The target was a TlpA family protein disulfide reductase from Streptomyces.

Target sequence: MKEGERPPAPDFSGTTLEGRTVHLSDYRGEVVVVNAWASWCGPCRIEAPELKKIQQRWKSRGLQVLGIDHDNNRADALAFQHDHHLGYPSLHDPSGRQALKLPHGLVNPQSLPFTIVVDEDGRIAAAQMGAVTATALRKAVTPLLRAAGKTPAAS

Starting minibinder sequence: SKYSLSIEAEYKGGHKFLVFRLRSNKDKKPQAEAYLLYKDVKDPKILRRALKFFLKQVKAFLAQ

Every structure and binding outcome described here was predicted by computation, not measured.

The first mutant carried D40Y and was compared with the starting design, which served as the reference (the best design so far). Binder D40, in a loop, formed a salt bridge with target R45. The swap was predicted to compromise affinity severely. The mutant could not be placed reliably on the target, perhaps because a bulky, neutral tyrosine cannot replace a carboxylate paired with arginine.

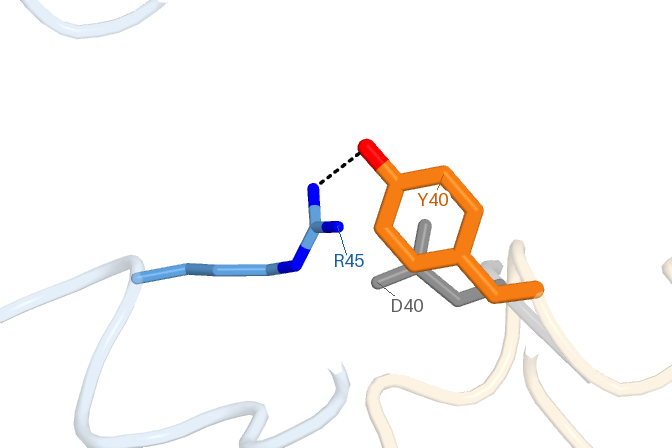
D40Y beside target R45, with the old side chain in gray, the new one in orange and the target in blue. Only one of the repeated predictions is pictured each time, with dashes for its possible hydrogen bonds; only those that persist from model to model count as bonds in the text.

E33N/K52H/F53V altered strand 3 and the helix. Binder E33 had hydrogen-bonded to target S111 and paired backbones with Q110, while binder K52 grazed target N72 and F53 rested against target W40 and L112. Compared with the reference, this mutant showed a large loss of predicted affinity. No dependable binding mode emerged. Removing the aromatic ring may have contributed, but the three effects could not be separated.

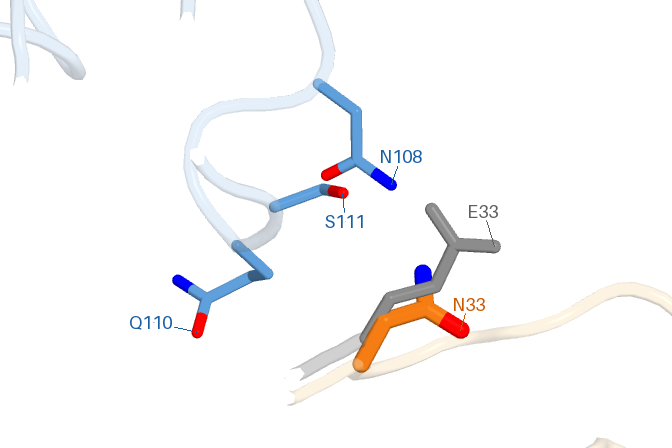
The E33N swap with target N108, Q110 and S111.

K56V replaced a helix lysine that hydrogen-bonded to target N72 and the backbone of target P94. For modelled binding, the swap was detrimental. Valine made no lasting contact, and binder Q57 lost its bond to the backbone of target P109. A short, nonpolar side chain presumably lacked both the reach and the donor group suited to this polar patch.

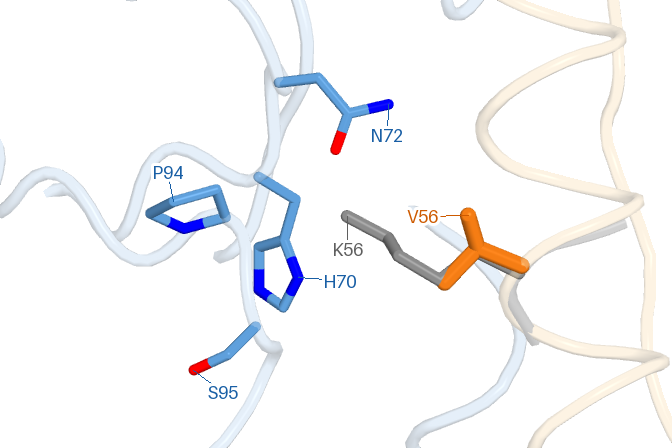
K56V with target H70, N72, P94 and S95.

F53T put a small polar residue in place of the helix phenylalanine lying against target W40 and L112. The prediction was strongly unfavorable. Threonine still touched target W40 and hydrogen-bonded to it and to N72, but lost L112, and binder Q57 lost its bonds to target P109 and Q110. New hydrogen bonds apparently could not make up for the ring's broad nonpolar surface.

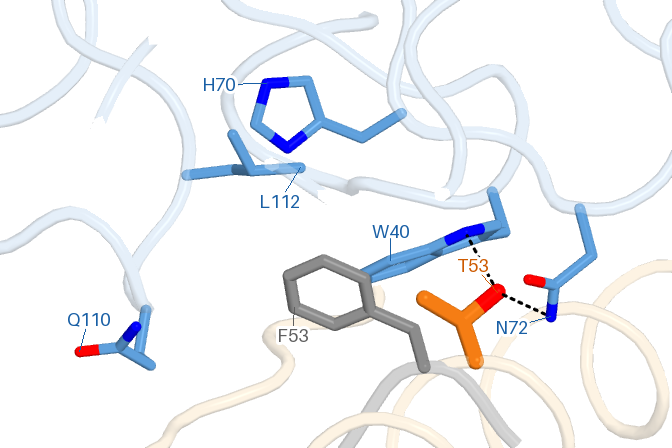
F53T with target W40, H70, N72, Q110 and L112.

F53Y added a hydroxyl to the same ring, next to target W40 and L112. The swap boosted predicted affinity, and this mutant became the reference. Tyrosine kept both packing partners, although binder Q57 lost its bond to the target P109 backbone. The contacts did not explain the gain, though a hydroxyl may suit the polar groups bordering this site.

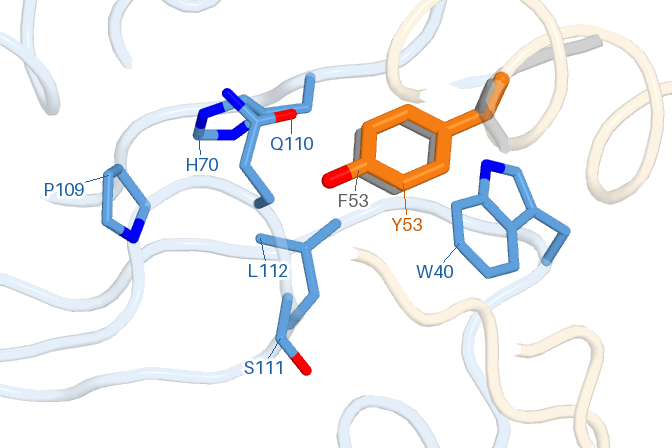
F53Y with target W40, H70, P109, Q110, S111 and L112.

Y35R/I46R/K56R introduced three arginines. On strand 3, binder Y35 had paired backbones with target G42 and leaned on P43. In the helix, binder I46 touched target W40, and K56 bonded to target N72 and P94. Relative to the reference, computed affinity fell sharply. Binder R35 preserved the tyrosine's contacts, whereas R56 kept only the bond to target P94. Binder R46 still met target W40 but lay close to target R45, so charge repulsion plausibly contributed.

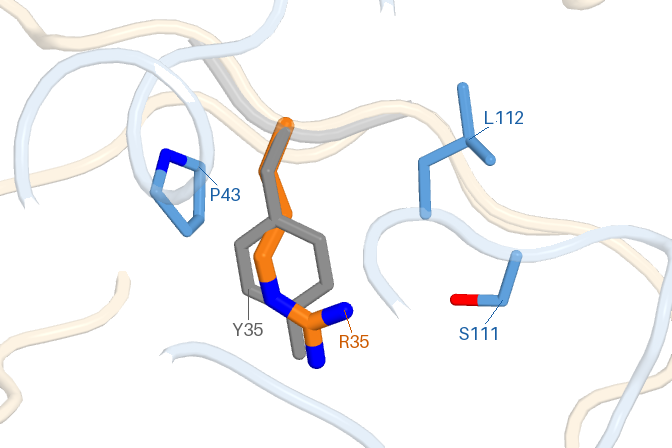
The Y35R swap with target P43, S111 and L112.

E33K/D40Q/Y53D changed the strand residue bonded to target Q110 and S111, the loop partner of target R45, and the ring against target W40 and L112. In terms of predicted binding, the combination was highly detrimental. The model found no convincing arrangement of the complex. A reversed charge, a forfeited salt bridge and a carboxylate facing nonpolar side chains were all possible causes.

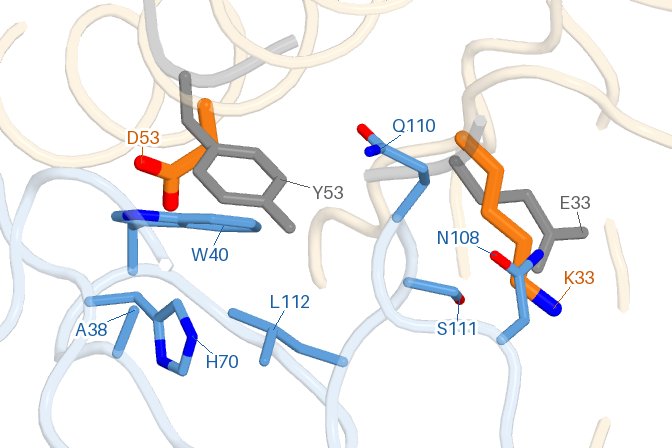
Y53D and E33K, laid onto the reference pose, with target A38, W40, H70, N108, Q110, S111 and L112.

L37H exchanged a strand 3 leucine that nestled against target G42 and I46. The computed effect on binding was unfavorable. Histidine retained contact with target I46 but not G42, suggesting that a flat, polar ring fitted this helical surface less well than a branched aliphatic side chain.

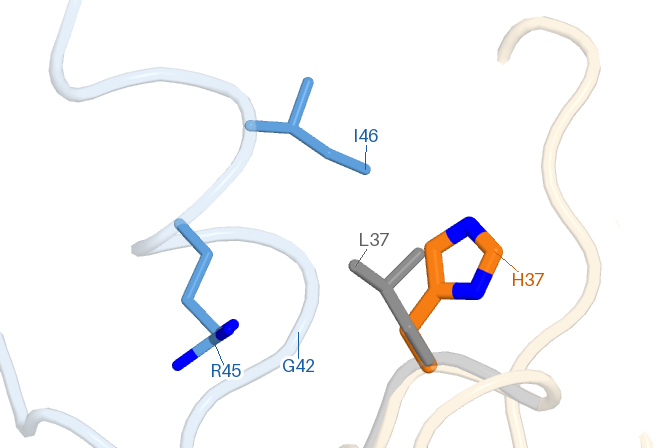
L37H with target G42, R45 and I46.

A32T/Y53F/K56M altered a strand 3 alanine that brushed target Q110, restored phenylalanine against target W40 and L112, and replaced the lysine bonded to target N72 and P94. Together the swaps greatly reduced expected affinity. Binder T32 gained a bond to the target Q110 backbone and F53 kept its packing, but binder E33 lost its bonds to target Q110 and S111, and M56 only skimmed target N72. Disturbed strand pairing may have compounded the loss of the lysine's amine and the tyrosine's hydroxyl.

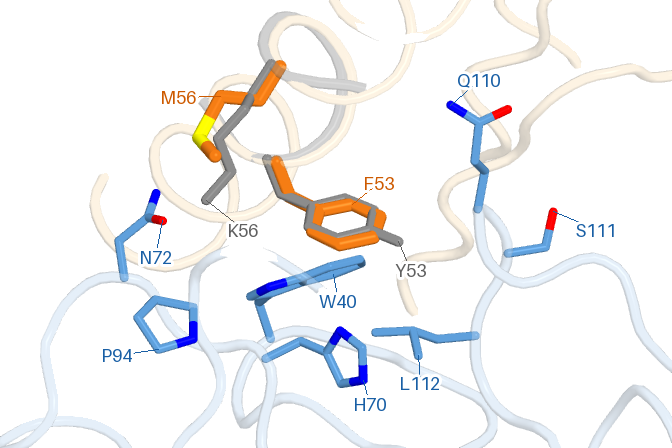
Y53F and K56M with target W40, H70, N72, P94, Q110, S111 and L112.

I46W/R49E/Y53P changed three helix residues surrounding target W40. Binder R49 had also formed a salt bridge with target D76, and Y53 touched target L112. Against the reference, the mutant showed a steep drop in predicted affinity. Its position on the target was uncertain. Proline probably distorted the helix while removing the ring, and glutamate could have repelled target D76, although neither swap was tested alone.

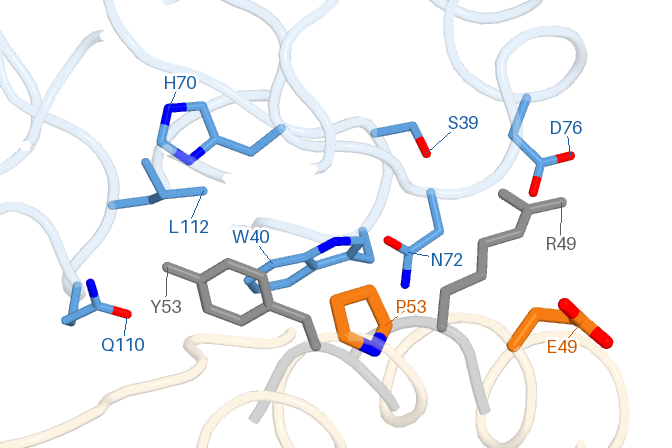
Y53P and R49E with target S39, W40, H70, N72, D76, Q110 and L112.

A50N enlarged a helix alanine tucked against target W40. As far as modelled binding went, it was detrimental. Asparagine kept that contact and bonded to the target W40 backbone, and other additions included a salt bridge from binder K45 to target D76. However, binder E33 lost its bonds to target Q110 and S111, and A34 left target W40. The extra bulk may have shifted strand 3 out of place.

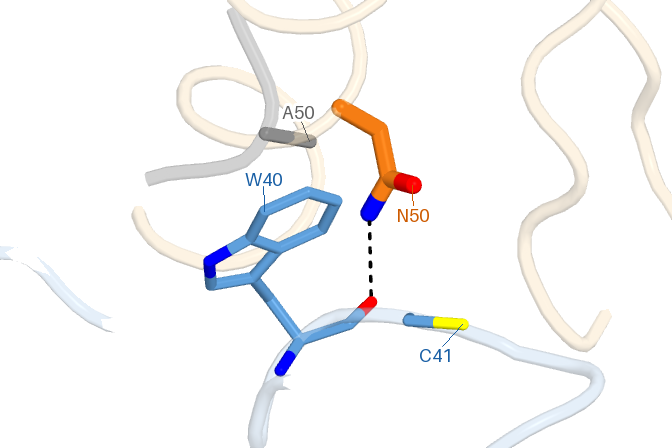
A50N with target W40 and C41.

Y35M/L37A/Q57M replaced two strand residues that covered target G42, P43 and I46, along with a helix glutamine hydrogen-bonded to target Q110. The predicted result was very unfavorable. Binder M35 maintained the backbone bond to target G42 and the contact with P43, but A37 scarcely reached target G42, and M57 touched target Q110 without bonding to it. Thinner nonpolar packing and the loss of the amide could both have mattered.

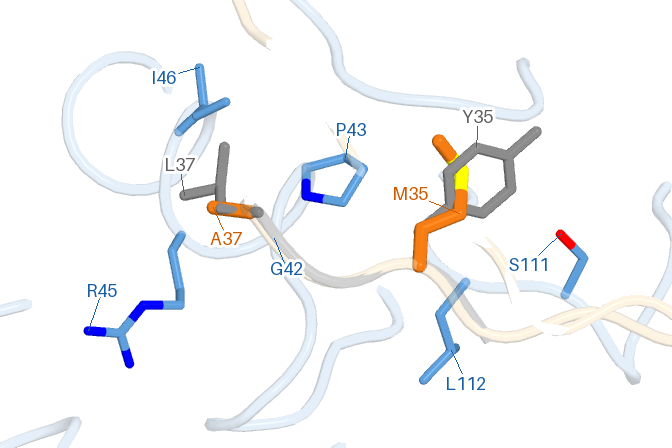
Y35M and L37A with target G42, P43, R45, I46, S111 and L112.

Y53L substituted an aliphatic side chain for the ring contacting target W40 and L112. The swap badly compromised computed affinity. No trustworthy complex was obtained. Taken with F53T, this suggested that the position needed the size and flat face of an aromatic ring, and that hydrophobicity alone was insufficient.

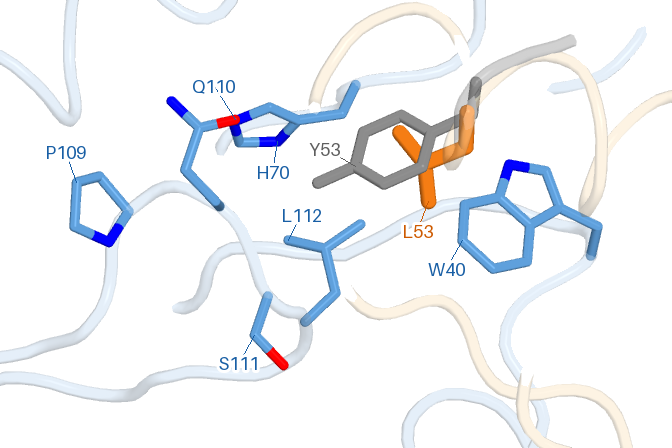
Y53L, laid onto the reference pose, with target W40, H70, P109, Q110, S111 and L112.

P30D changed a loop proline just before strand 3, in marginal contact with target N108. In comparison to the reference, the mutant lost predicted affinity. Aspartate touched the same residue just as lightly, so the contacts offered no explanation. Proline's rigidity may have helped to position the strand.

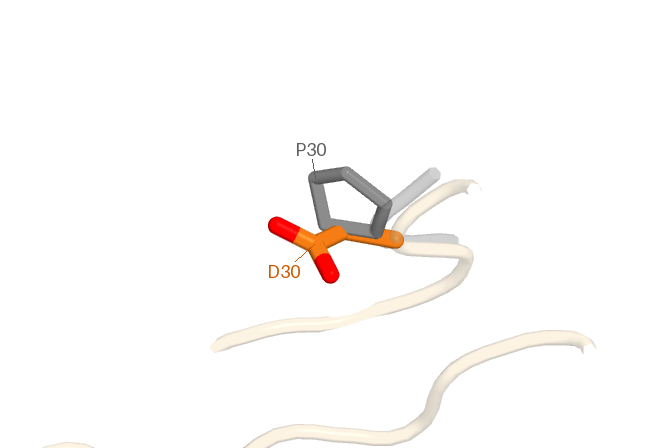
P30D, with no target residue near enough to be drawn.

F61V shortened a phenylalanine late in the helix that had no persistent contact with the target. For predicted binding the swap was beneficial, and it joined F53Y in the reference. Valine lightly touched target Q110, while binder Q57 lost its hydrogen bond to that residue. These changes did not clearly account for the gain, though less bulk might have let the helix settle more comfortably.

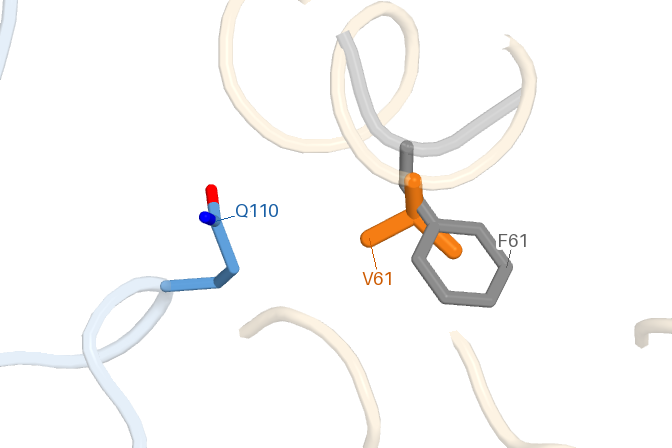
F61V with target Q110.

F17Y/Q31K/R49G spanned strand 2, strand 3 and the helix. Binder F17 had covered target G42, P43 and I46, and Q31 grazed target N108 and Q110. Binder R49 had hydrogen-bonded to target S39, lain against W40 and formed a salt bridge with D76. The computed outcome was favorable, and all three swaps entered the reference. Binder Y17 kept target G42 and P43, K31 remained peripheral, and the G49 backbone hydrogen-bonded to target W40. Binder E33 and Y53 gained packing against target S111 and H70, respectively. Glycine may have allowed a closer approach that outweighed the lost salt bridge, but no single swap could be credited.

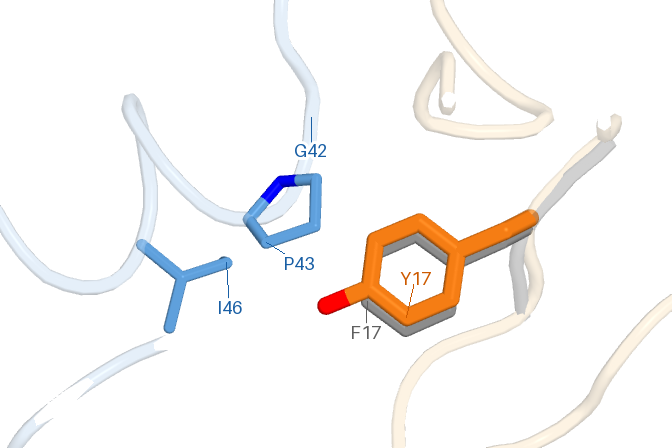
The F17Y swap with target G42, P43 and I46.

E33R reversed the charge of the strand 3 residue that paired backbones with target Q110 and bonded to S111. The swap was predicted to weaken binding greatly. Arginine held on to target S111, but the backbone pairing disappeared, as did the links from binder G49, Y53 and V61 to target W40, S111 and Q110, respectively. Such scattered losses suggested that the longer, positive side chain displaced the binder as a whole.

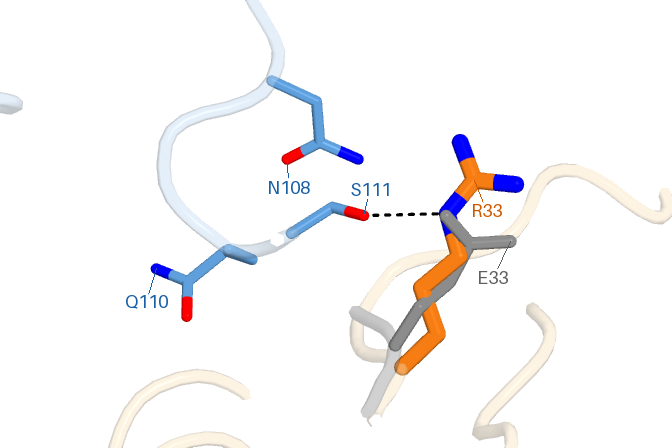
E33R with target N108, Q110 and S111.

K42P/I46L/K52E involved a loop lysine without a stable target contact and two helix residues, binder I46 against target W40 and binder K52 against target N72. Compared with the reference, the mutant showed essentially no change in predicted affinity and was not carried forward. Leucine preserved the packing and glutamate hydrogen-bonded to target N72, while binder V61 lost contact with target Q110. The swaps were probably either mild or mutually offsetting.

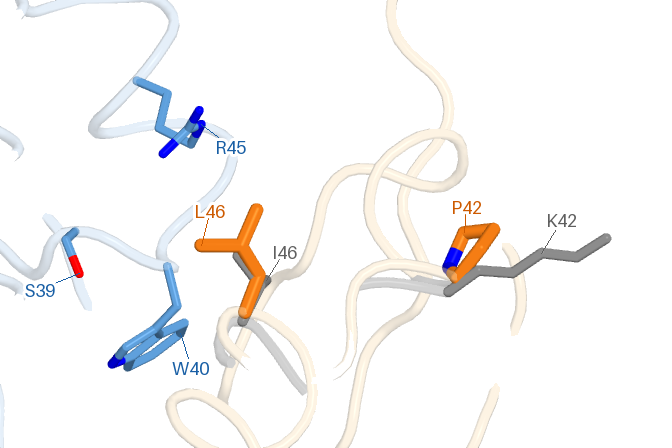
I46L and K42P with target S39, W40 and R45.

Q57I replaced the helix glutamine that lay along target Q110. For computed binding, it was strongly detrimental. Isoleucine hardly reached that residue, binder E33 lost its backbone pairing with target Q110 and its packing against S111, and binder G49 lost its bond to target W40. Since the glutamine no longer made a hydrogen bond in this reference, its length and unbranched shape near the backbone may have been what counted.

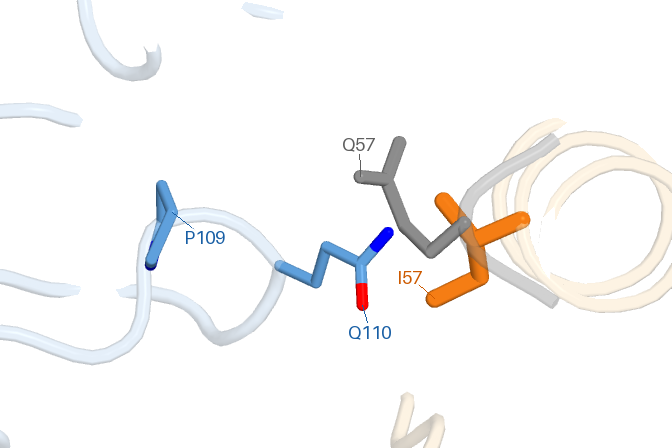
Q57I with target P109 and Q110.

The best design overall carried F17Y/Q31K/R49G/F53Y/F61V. It was predicted to bind far better than the starting design, with a confidently modelled interface.

Final sequence: SKYSLSIEAEYKGGHKYLVFRLRSNKDKKPKAEAYLLYKDVKDPKILRGALKYFLKQVKAVLAQ

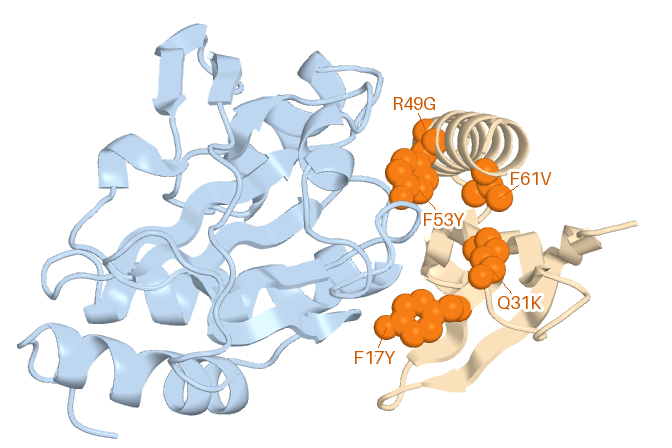
The final complex, with the target in pale blue, the binder in pale orange and side chains that differ from the start as orange spheres.

Overall, the predictions favored a binder whose helix closely surrounded target W40. This meant an aromatic residue at binder position 53, preferably tyrosine, which in the final model also touched target H70 and L112 and bonded to the S111 backbone. Around it, the favored designs had a small alanine at 50 and an aliphatic residue at 46. Farther along the helix, the models preferred lysine at 56 for target N72 and P94, and glutamine at 57 and valine at 61 beside target Q110. Binder G49, Y17 and K31 were supported only as a set.

Outside the helix, the predictions favored backbone hydrogen bonds from binder E33 to target Q110 and from binder Y35 to target G42, leucine at 37 against target G42 and I46, aspartate at 40 opposite target R45, and proline at 30. They disfavored nonaromatic residues at binder position 53, arginine at 33, beta-branched residues at 56 or 57 and, less certainly, positive charge near target R45. Added hydrogen bonds did not improve predicted binding when they came at the expense of aromatic packing or strand pairing.